A binder at this site on the bacterial ribonuclease VapC had to cover a largely helical patch of phenylalanine, leucine and alanine while accommodating the charged and polar side chains around it. The binder was a nanobody, altered by one swap per trial, and each variant was compared with the parent, meaning the best design up to that point. All structures, and every gain, loss or lack of change, were estimated by computation and not measured.

Target sequence: MGLTHLDAGVIIGFLDANDAHHNTARAALTQILEQGDHIAMAASALAECLVGPARKGDASIQLVRDALTQLPVKIVDLNSEIAAEAARIRSRHRTLRLPDALAIATAVVSDATQLVTTDRRWPTQHAMKLNVNITQI

Starting nanobody: QVQLVESGGGLVQPGGSLRLSCAASRSILDADIVGWYRQAPGKERESVASHWFDVPPRYADSVKGRFTISRDNAKNTVYLQMNSLKPEDTAVYYCTTINIMSAERSWGQGTQVTVSS

Co-folded model of the target and the binder:
């Protein structure tokens, strides 16, 4: 089976019933699980997911972190190899924000088969010359 | 705030079965996590089972294969089917929900399950 990475927007869409991407994120996660793919996300994407809870305090951060451990999603730590790859991606595609470049680099270094995103403004995988398929939902 | 009321507890012999129900005061949203915890005398409250809508349910190792969590969102009800009960399953069982968007957890009052000869 394959390895699918999720960006923060997909996770947030999944968790928030009021998010515009809620239904599509649920459908995507369900399909990935039915295919038997391993699922992962960058630690930087976890940080993005926790900004909202952080505004409500440490108890809310811990509640969401505990809930996320119940998903079959591995968190991939940021290391220097990923950081270097993110820098290369960002330097070639200056409209990408650094968190986006980190999510993409994490998927690339992990040899992911695909990276699912809610962001329609990302360059295509062909434009970025990646071996990782970028699925925009 | 969601109010949760458990029912279905009681005294049962080893090897027996019980079905716990948890009635919610308002709609359980698809995004909410539902779960069951238990607390035996002198022990910390521990997770028994949890369910996210389309994600496979998770269970404590001690109950895998014997307990099944389910929910009926139309009836605002969460269930725990407990089969092959053992004396070590004796505890107060609590229903819980988490609304992740609001970062709020709700607990029921608990229902006693006693497994003894």

Residues were numbered sequentially along each chain, without an antibody numbering scheme. In the starting model, CDR2 residues Trp52, Phe53 and Val55 gathered around target Phe14, and binder Asp30 and Asp54 formed salt bridges with target Arg26. Binder Ile33 lay against target Ala67, while binder Ser50 and Arg58 met target Gln70. From CDR3, Ile98 touched target Leu63, Ile100 reached target Leu15 and Ala67, and the following residues contacted target Asp16, Lys56 and Ser60.

In trial 1, once Phe53Pro was in the sequence, predicted affinity was essentially unchanged, and the parent was retained. The CDR2 phenylalanine had rested against target Phe14 and Arg26, which proline only grazed, and binder Arg58 lost its hydrogen bond to the backbone of target Thr69. The aromatic ring therefore appeared dispensable in the starting design despite its contacts.

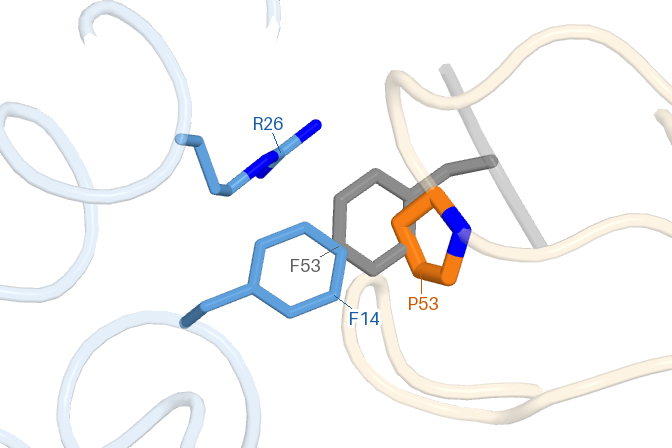
Phe53Pro near target Phe14 and Arg26, with the old side chain in gray, the new one in orange and target residues in blue. Each close-up shows one of several predicted models, with close polar atoms joined by dashes; a bond that most other predictions lack is treated as absent in the text.

In trial 2, the modelled grip of the Ala103Trp variant on the target loosened. This CDR3 alanine had sat against target Ser60, whereas the tryptophan variant could not be placed reliably. A large, rigid indole may have been hard to fit beside the helix.

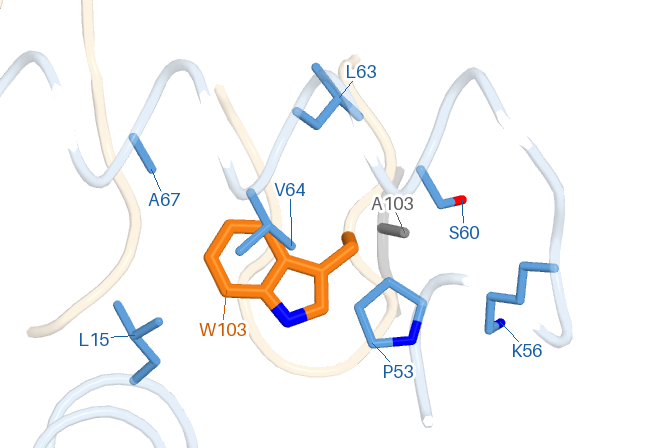
Ala103Trp, with target residues including Lys56, Ser60, Leu63 and Val64.

With Arg58Ala in trial 3, predicted binding improved greatly, and the variant became the parent. The CDR2 arginine had hydrogen-bonded to the backbone of target Thr69 and lain along Gln70, while alanine merely brushed target Gln70, Leu71 and Pro72. New packing appeared elsewhere, between binder Tyr37 and target Gln70, binder Pro56 and target Thr30, and binder Ile100 and target Leu63. Removing the long, charged side chain plausibly let the surrounding surfaces settle together, which outweighed the lost hydrogen bond.

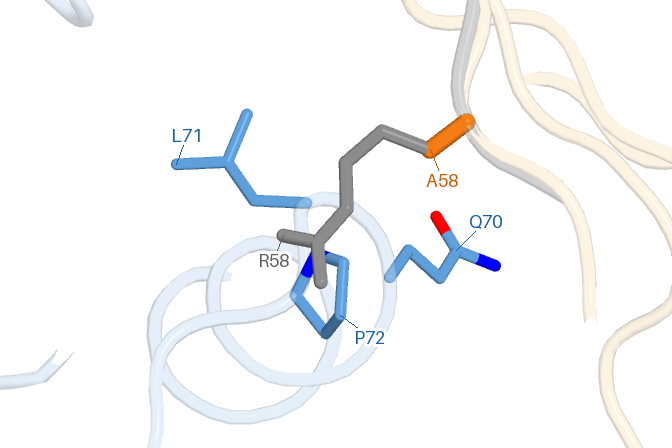
Arg58Ala beside target Gln70, Leu71 and Pro72, with the old binder laid onto the new pose.

In trial 4, the Asn99Asp variant was predicted to perform far worse against the target than the parent. Asn99, in CDR3, had made no persistent target contact, and the variant had no dependable binding geometry. The contacts did not explain the loss, although the added negative charge may have disturbed the loop.

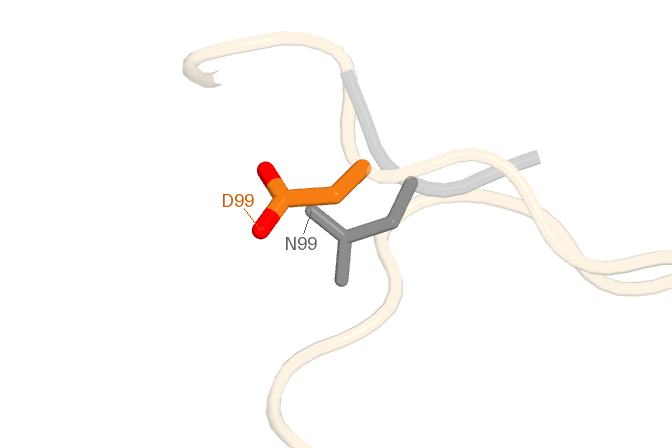
Asn99Asp, with no target residue close enough to be drawn.

Once Ala103Ile was introduced in trial 5, computed affinity stayed about level, and the swap was not carried forward. Alanine had only skimmed target Ser60 and Leu63 in this parent, whereas isoleucine packed against both and against Lys56 and Ala59. Binder Pro56 gained contact with target Glu34, but the backbone hydrogen bond between binder Met101 and target Lys56 disappeared. The added packing and the lost bond may have offset each other.

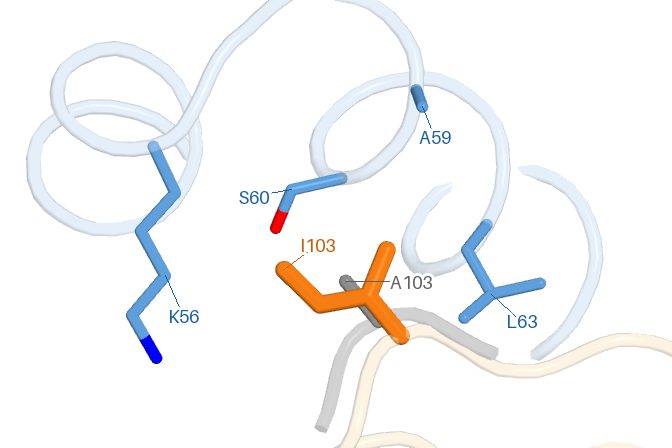
Ala103Ile among target Lys56, Ala59, Ser60 and Leu63.

In trial 6, the Val55Asn variant's predicted hold on the target weakened sharply. Valine had packed against target Phe14, and with asparagine the model found no convincing arrangement of the complex. An amide needs hydrogen-bond partners when it leaves water, and this nonpolar spot probably offered little in return.

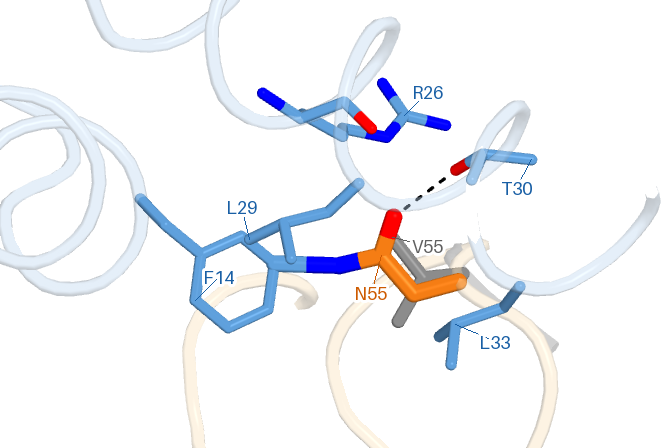
Val55Asn, with target Phe14, Arg26, Leu29, Thr30 and Leu33.

As for Ile98Pro in trial 7, modelled binding suffered severely. The CDR3 isoleucine had made only glancing contact with target Leu63 and Gln70 in the parent, yet its replacement left the binding mode uncertain. Proline restricts the backbone and removes an amide hydrogen, so the cost may have arisen in the shape of the loop.

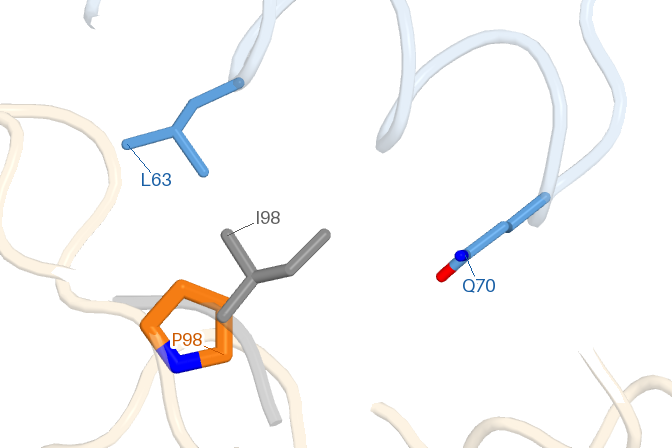
Ile98Pro near target Leu63 and Gln70.

In trial 8, the Val55Pro variant fell far short of the parent in predicted performance. No trustworthy pose emerged to show whether proline could take over valine's contact with target Phe14. Although similar in size and largely nonpolar, proline may have bent CDR2 unfavorably or failed to project toward the aromatic ring.

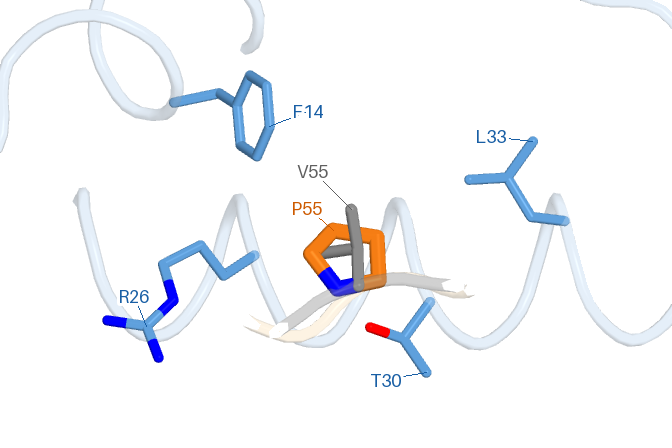
Val55Pro laid onto the earlier design's pose, with target Phe14, Arg26, Thr30 and Leu33.

With Ile98Thr in the sequence in trial 9, expected affinity was much lower. Threonine packed against target Leu63, which isoleucine had scarcely reached, and binder Val55 gained contact with target Leu71. However, binder Tyr37 lost its packing against target Gln70, and binder Pro56 came away from target Thr30 and Leu33. Together with the proline result, this suggested that isoleucine helped to organize the wider binding surface, a role that a closer local contact could not replace.

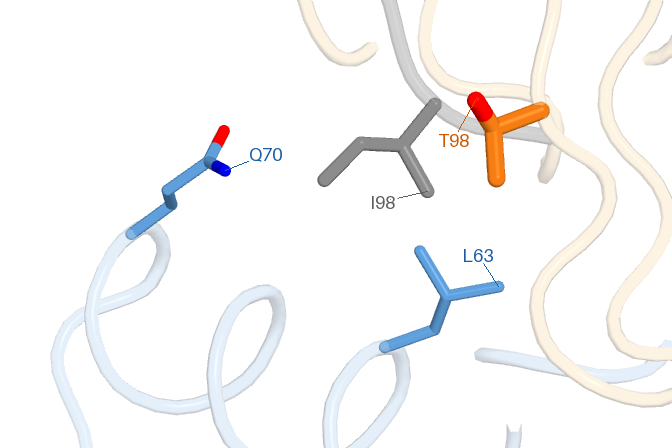
Ile98Thr beside target Leu63 and Gln70.

In trial 10, the computed grip of the Pro56Ile variant slackened. The CDR2 proline had rested on target Thr30 and Leu33, while isoleucine met Phe14 and Leu29 instead. Binder Tyr37 gained a hydrogen bond to target Asp66, and binder Phe53 reached target Leu15. In exchange, the salt bridge from binder Asp54 to target Arg26 was lost, as was the packing of binder Val55 on target Phe14 and of binder Ile100 on target Val64. Proline's constrained backbone may have been keeping its neighbors aligned with their partners.

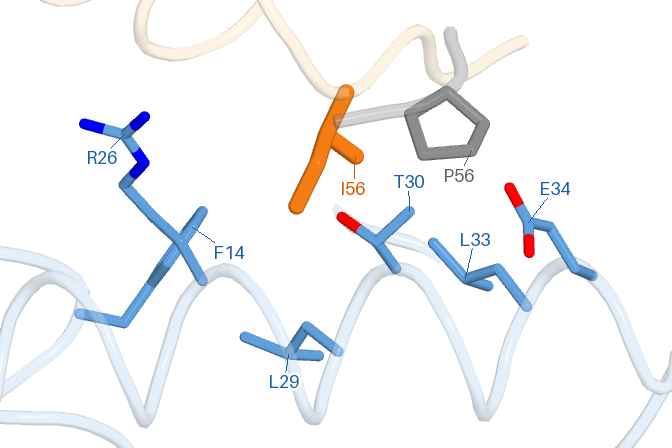
Pro56Ile, with target residues including Phe14, Leu29, Thr30 and Leu33.

In the case of Pro56Tyr, in trial 11, predicted binding deteriorated markedly. Tyrosine kept the contact with target Leu33 but not that with Thr30. Binder Trp52 gained packing against target Gln70, while binder Ile100 parted from target Leu63. These modest changes did not account for so large a drop, though both swaps at position 56 were consistent with a preference for the compact proline ring.

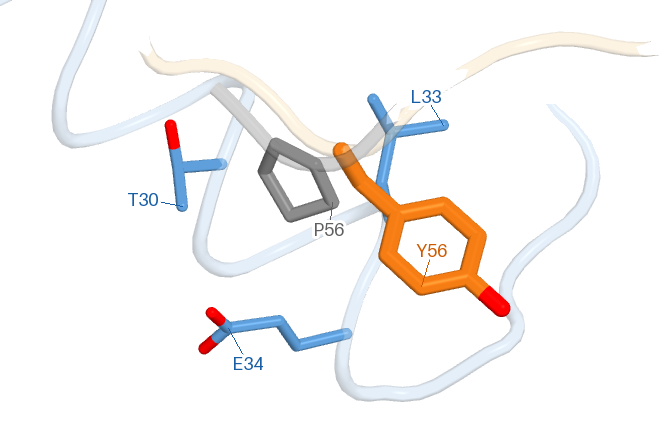
Pro56Tyr near target Thr30, Leu33 and Glu34.

In trial 12, the Val55Arg variant was computed to fare much worse against the target than the parent. The packing of valine on target Phe14 gave way to a complex with no well-defined geometry. A charged group probably suited this hydrophobic spot poorly, and nearby target Arg26 could have added repulsion.

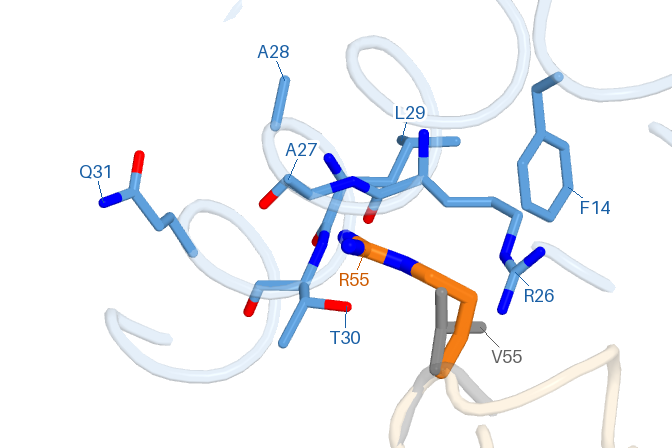
Val55Arg laid onto the earlier design's pose, with target residues including Phe14, Arg26, Leu29 and Thr30.

Once Val55Gly was in place in trial 13, predicted affinity was lower. Glycine gave up the contact with target Phe14 and came only marginally within reach of Thr30. The penalty was smaller than for asparagine, proline or arginine, which suggested that leaving this space empty cost less than imposing polarity or a backbone constraint.

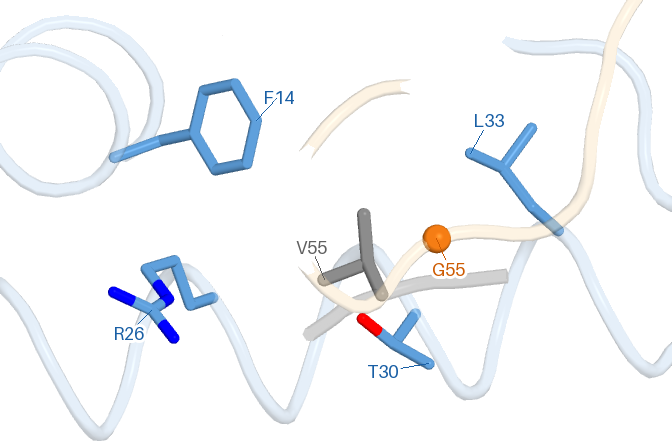
Val55Gly, with target Phe14, Arg26, Thr30 and Leu33.

In trial 14, the Trp52Leu variant's modelled grip loosened drastically. The tryptophan had spanned target Phe14, Leu15, Ala67 and Leu71, of which leucine retained only Ala67. The nanobody shifted, bringing its Val55 against target Leu71 and its Met101 against target Leu15. Binder Tyr37 lost both its hydrogen bond and its packing with target Gln70, and binder Asp54 lost its salt bridge to target Arg26. Hydrophobicity alone seemed insufficient here, with the breadth of the indole needed to bridge the helices.

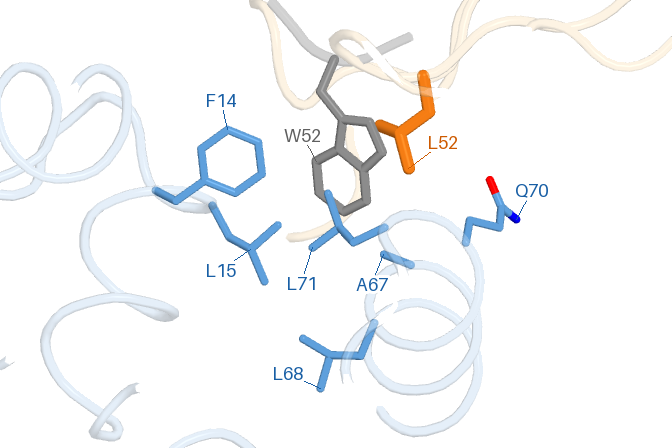
Trp52Leu among target Phe14, Leu15, Ala67, Leu68, Gln70 and Leu71.

With Trp52Asp in trial 15, computed binding suffered heavily, and the nanobody could not be positioned with confidence. A short carboxylate was unlikely to replace the indole's coverage of target Phe14, Leu15, Ala67 and Leu71, and burying a charge among them would be costly.

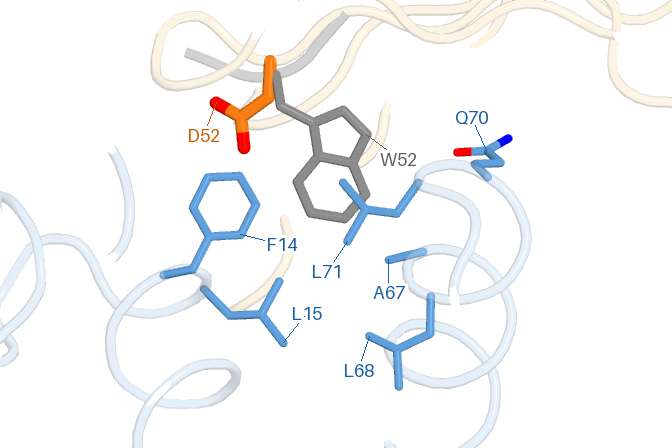
Trp52Asp laid onto the earlier design's pose, with target residues including Phe14, Leu15, Ala67 and Leu71.

In trial 16, the Arg105Phe variant's predicted performance was far below the parent's. This CDR3 arginine had lain against target Leu63 while forming a salt bridge with target Asp66, and the variant yielded no reliable complex. Phenylalanine could in principle supply nonpolar packing but could not pair with a carboxylate, so the charge probably mattered.

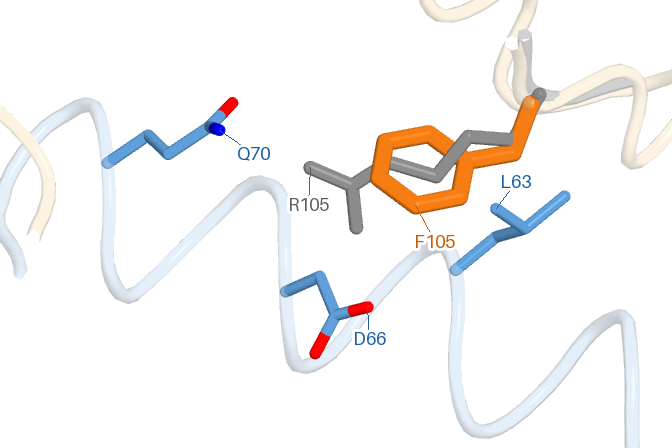
Arg105Phe laid onto the earlier design's pose, with target Leu63, Asp66 and Gln70.

After Ala103Gly entered the sequence in trial 17, expected affinity dropped steeply, and the bound arrangement became uncertain. The light contact of alanine with target Ser60 and Leu63 hardly explained such a loss. Since isoleucine had been tolerated here, added flexibility in CDR3 was a plausible cause.

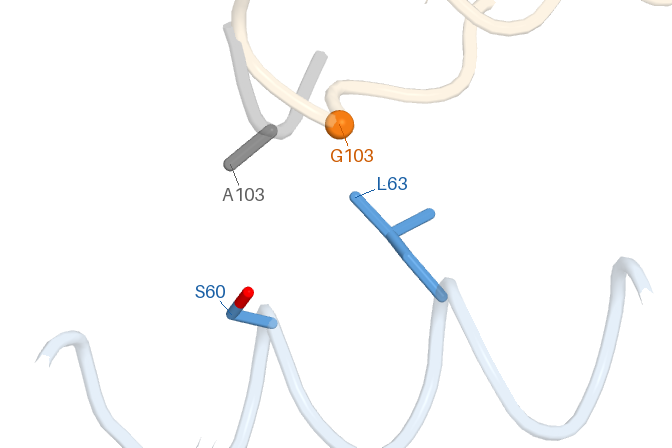
Ala103Gly laid onto the earlier design's pose, with target Ser60 and Leu63.

In trial 18, the predicted grip of the Val55Leu variant on the target tightened, and the swap was kept. Leucine preserved valine's contact with target Phe14 and extended to target Leu33. Binder Trp52 gained a hydrogen bond to the backbone of target Ala67, although binder Ile100 lost its packing against target Leu63. The longer aliphatic side chain apparently filled more of the hydrophobic patch without bringing a polar group into it.

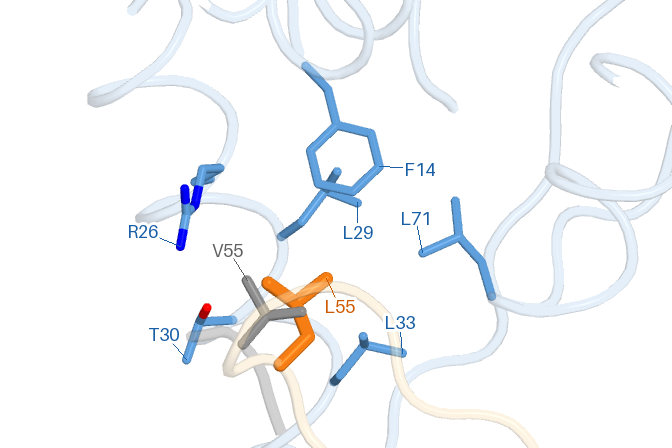
Val55Leu, with target Phe14, Arg26, Leu29, Thr30, Leu33 and Leu71.

The best design overall was Arg58Ala/Val55Leu. It was predicted to bind far better than the starting nanobody, although its interface was modelled with only moderate confidence.

Final nanobody: QVQLVESGGGLVQPGGSLRLSCAASRSILDADIVGWYRQAPGKERESVASHWFDLPPAYADSVKGRFTISRDNAKNTVYLQMNSLKPEDTAVYYCTTINIMSAERSWGQGTQVTVSS

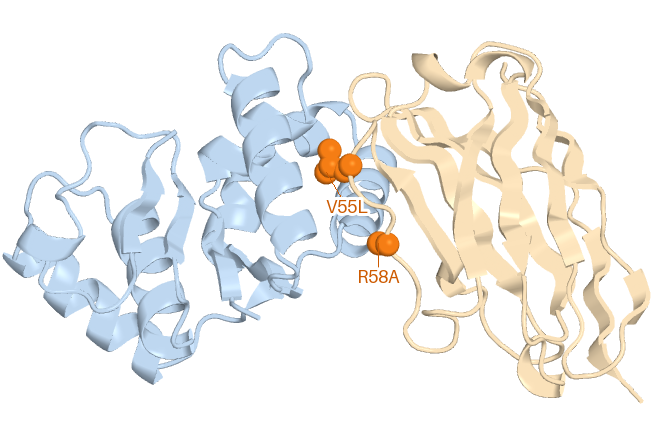
The whole final complex, with the target in pale blue, the binder in pale orange and the side chains that differ from the start as orange spheres.

Taken together, the predictions favored a binder with a hydrophobic center and complementary charges at its edges. The center called for a broad tryptophan at binder position 52, covering target Phe14, Leu15, Ala67 and Leu71, and an aliphatic residue at 55, where leucine was the best of those tried. At the edges, binder Arg105 paired with target Asp66 and binder Asp54 with target Arg26, while framework Tyr37 hydrogen-bonded to target Gln70. Asp54 and Tyr37 were never swapped, so their value was inferred only from contacts.

Elsewhere on the binder, the predictions preferred a small alanine to arginine at 58 and favored keeping Pro56, Ile98 and Asn99, possibly for the loop shapes they supported. Position 103 accepted alanine or isoleucine, and position 53 tolerated proline in the starting design. The changes to avoid were a smaller or charged residue at 52, a polar residue, proline or glycine at 55, bulkier replacements at 56, proline or threonine at 98, an acid at 99, glycine or tryptophan at 103, and an uncharged aromatic ring at 105.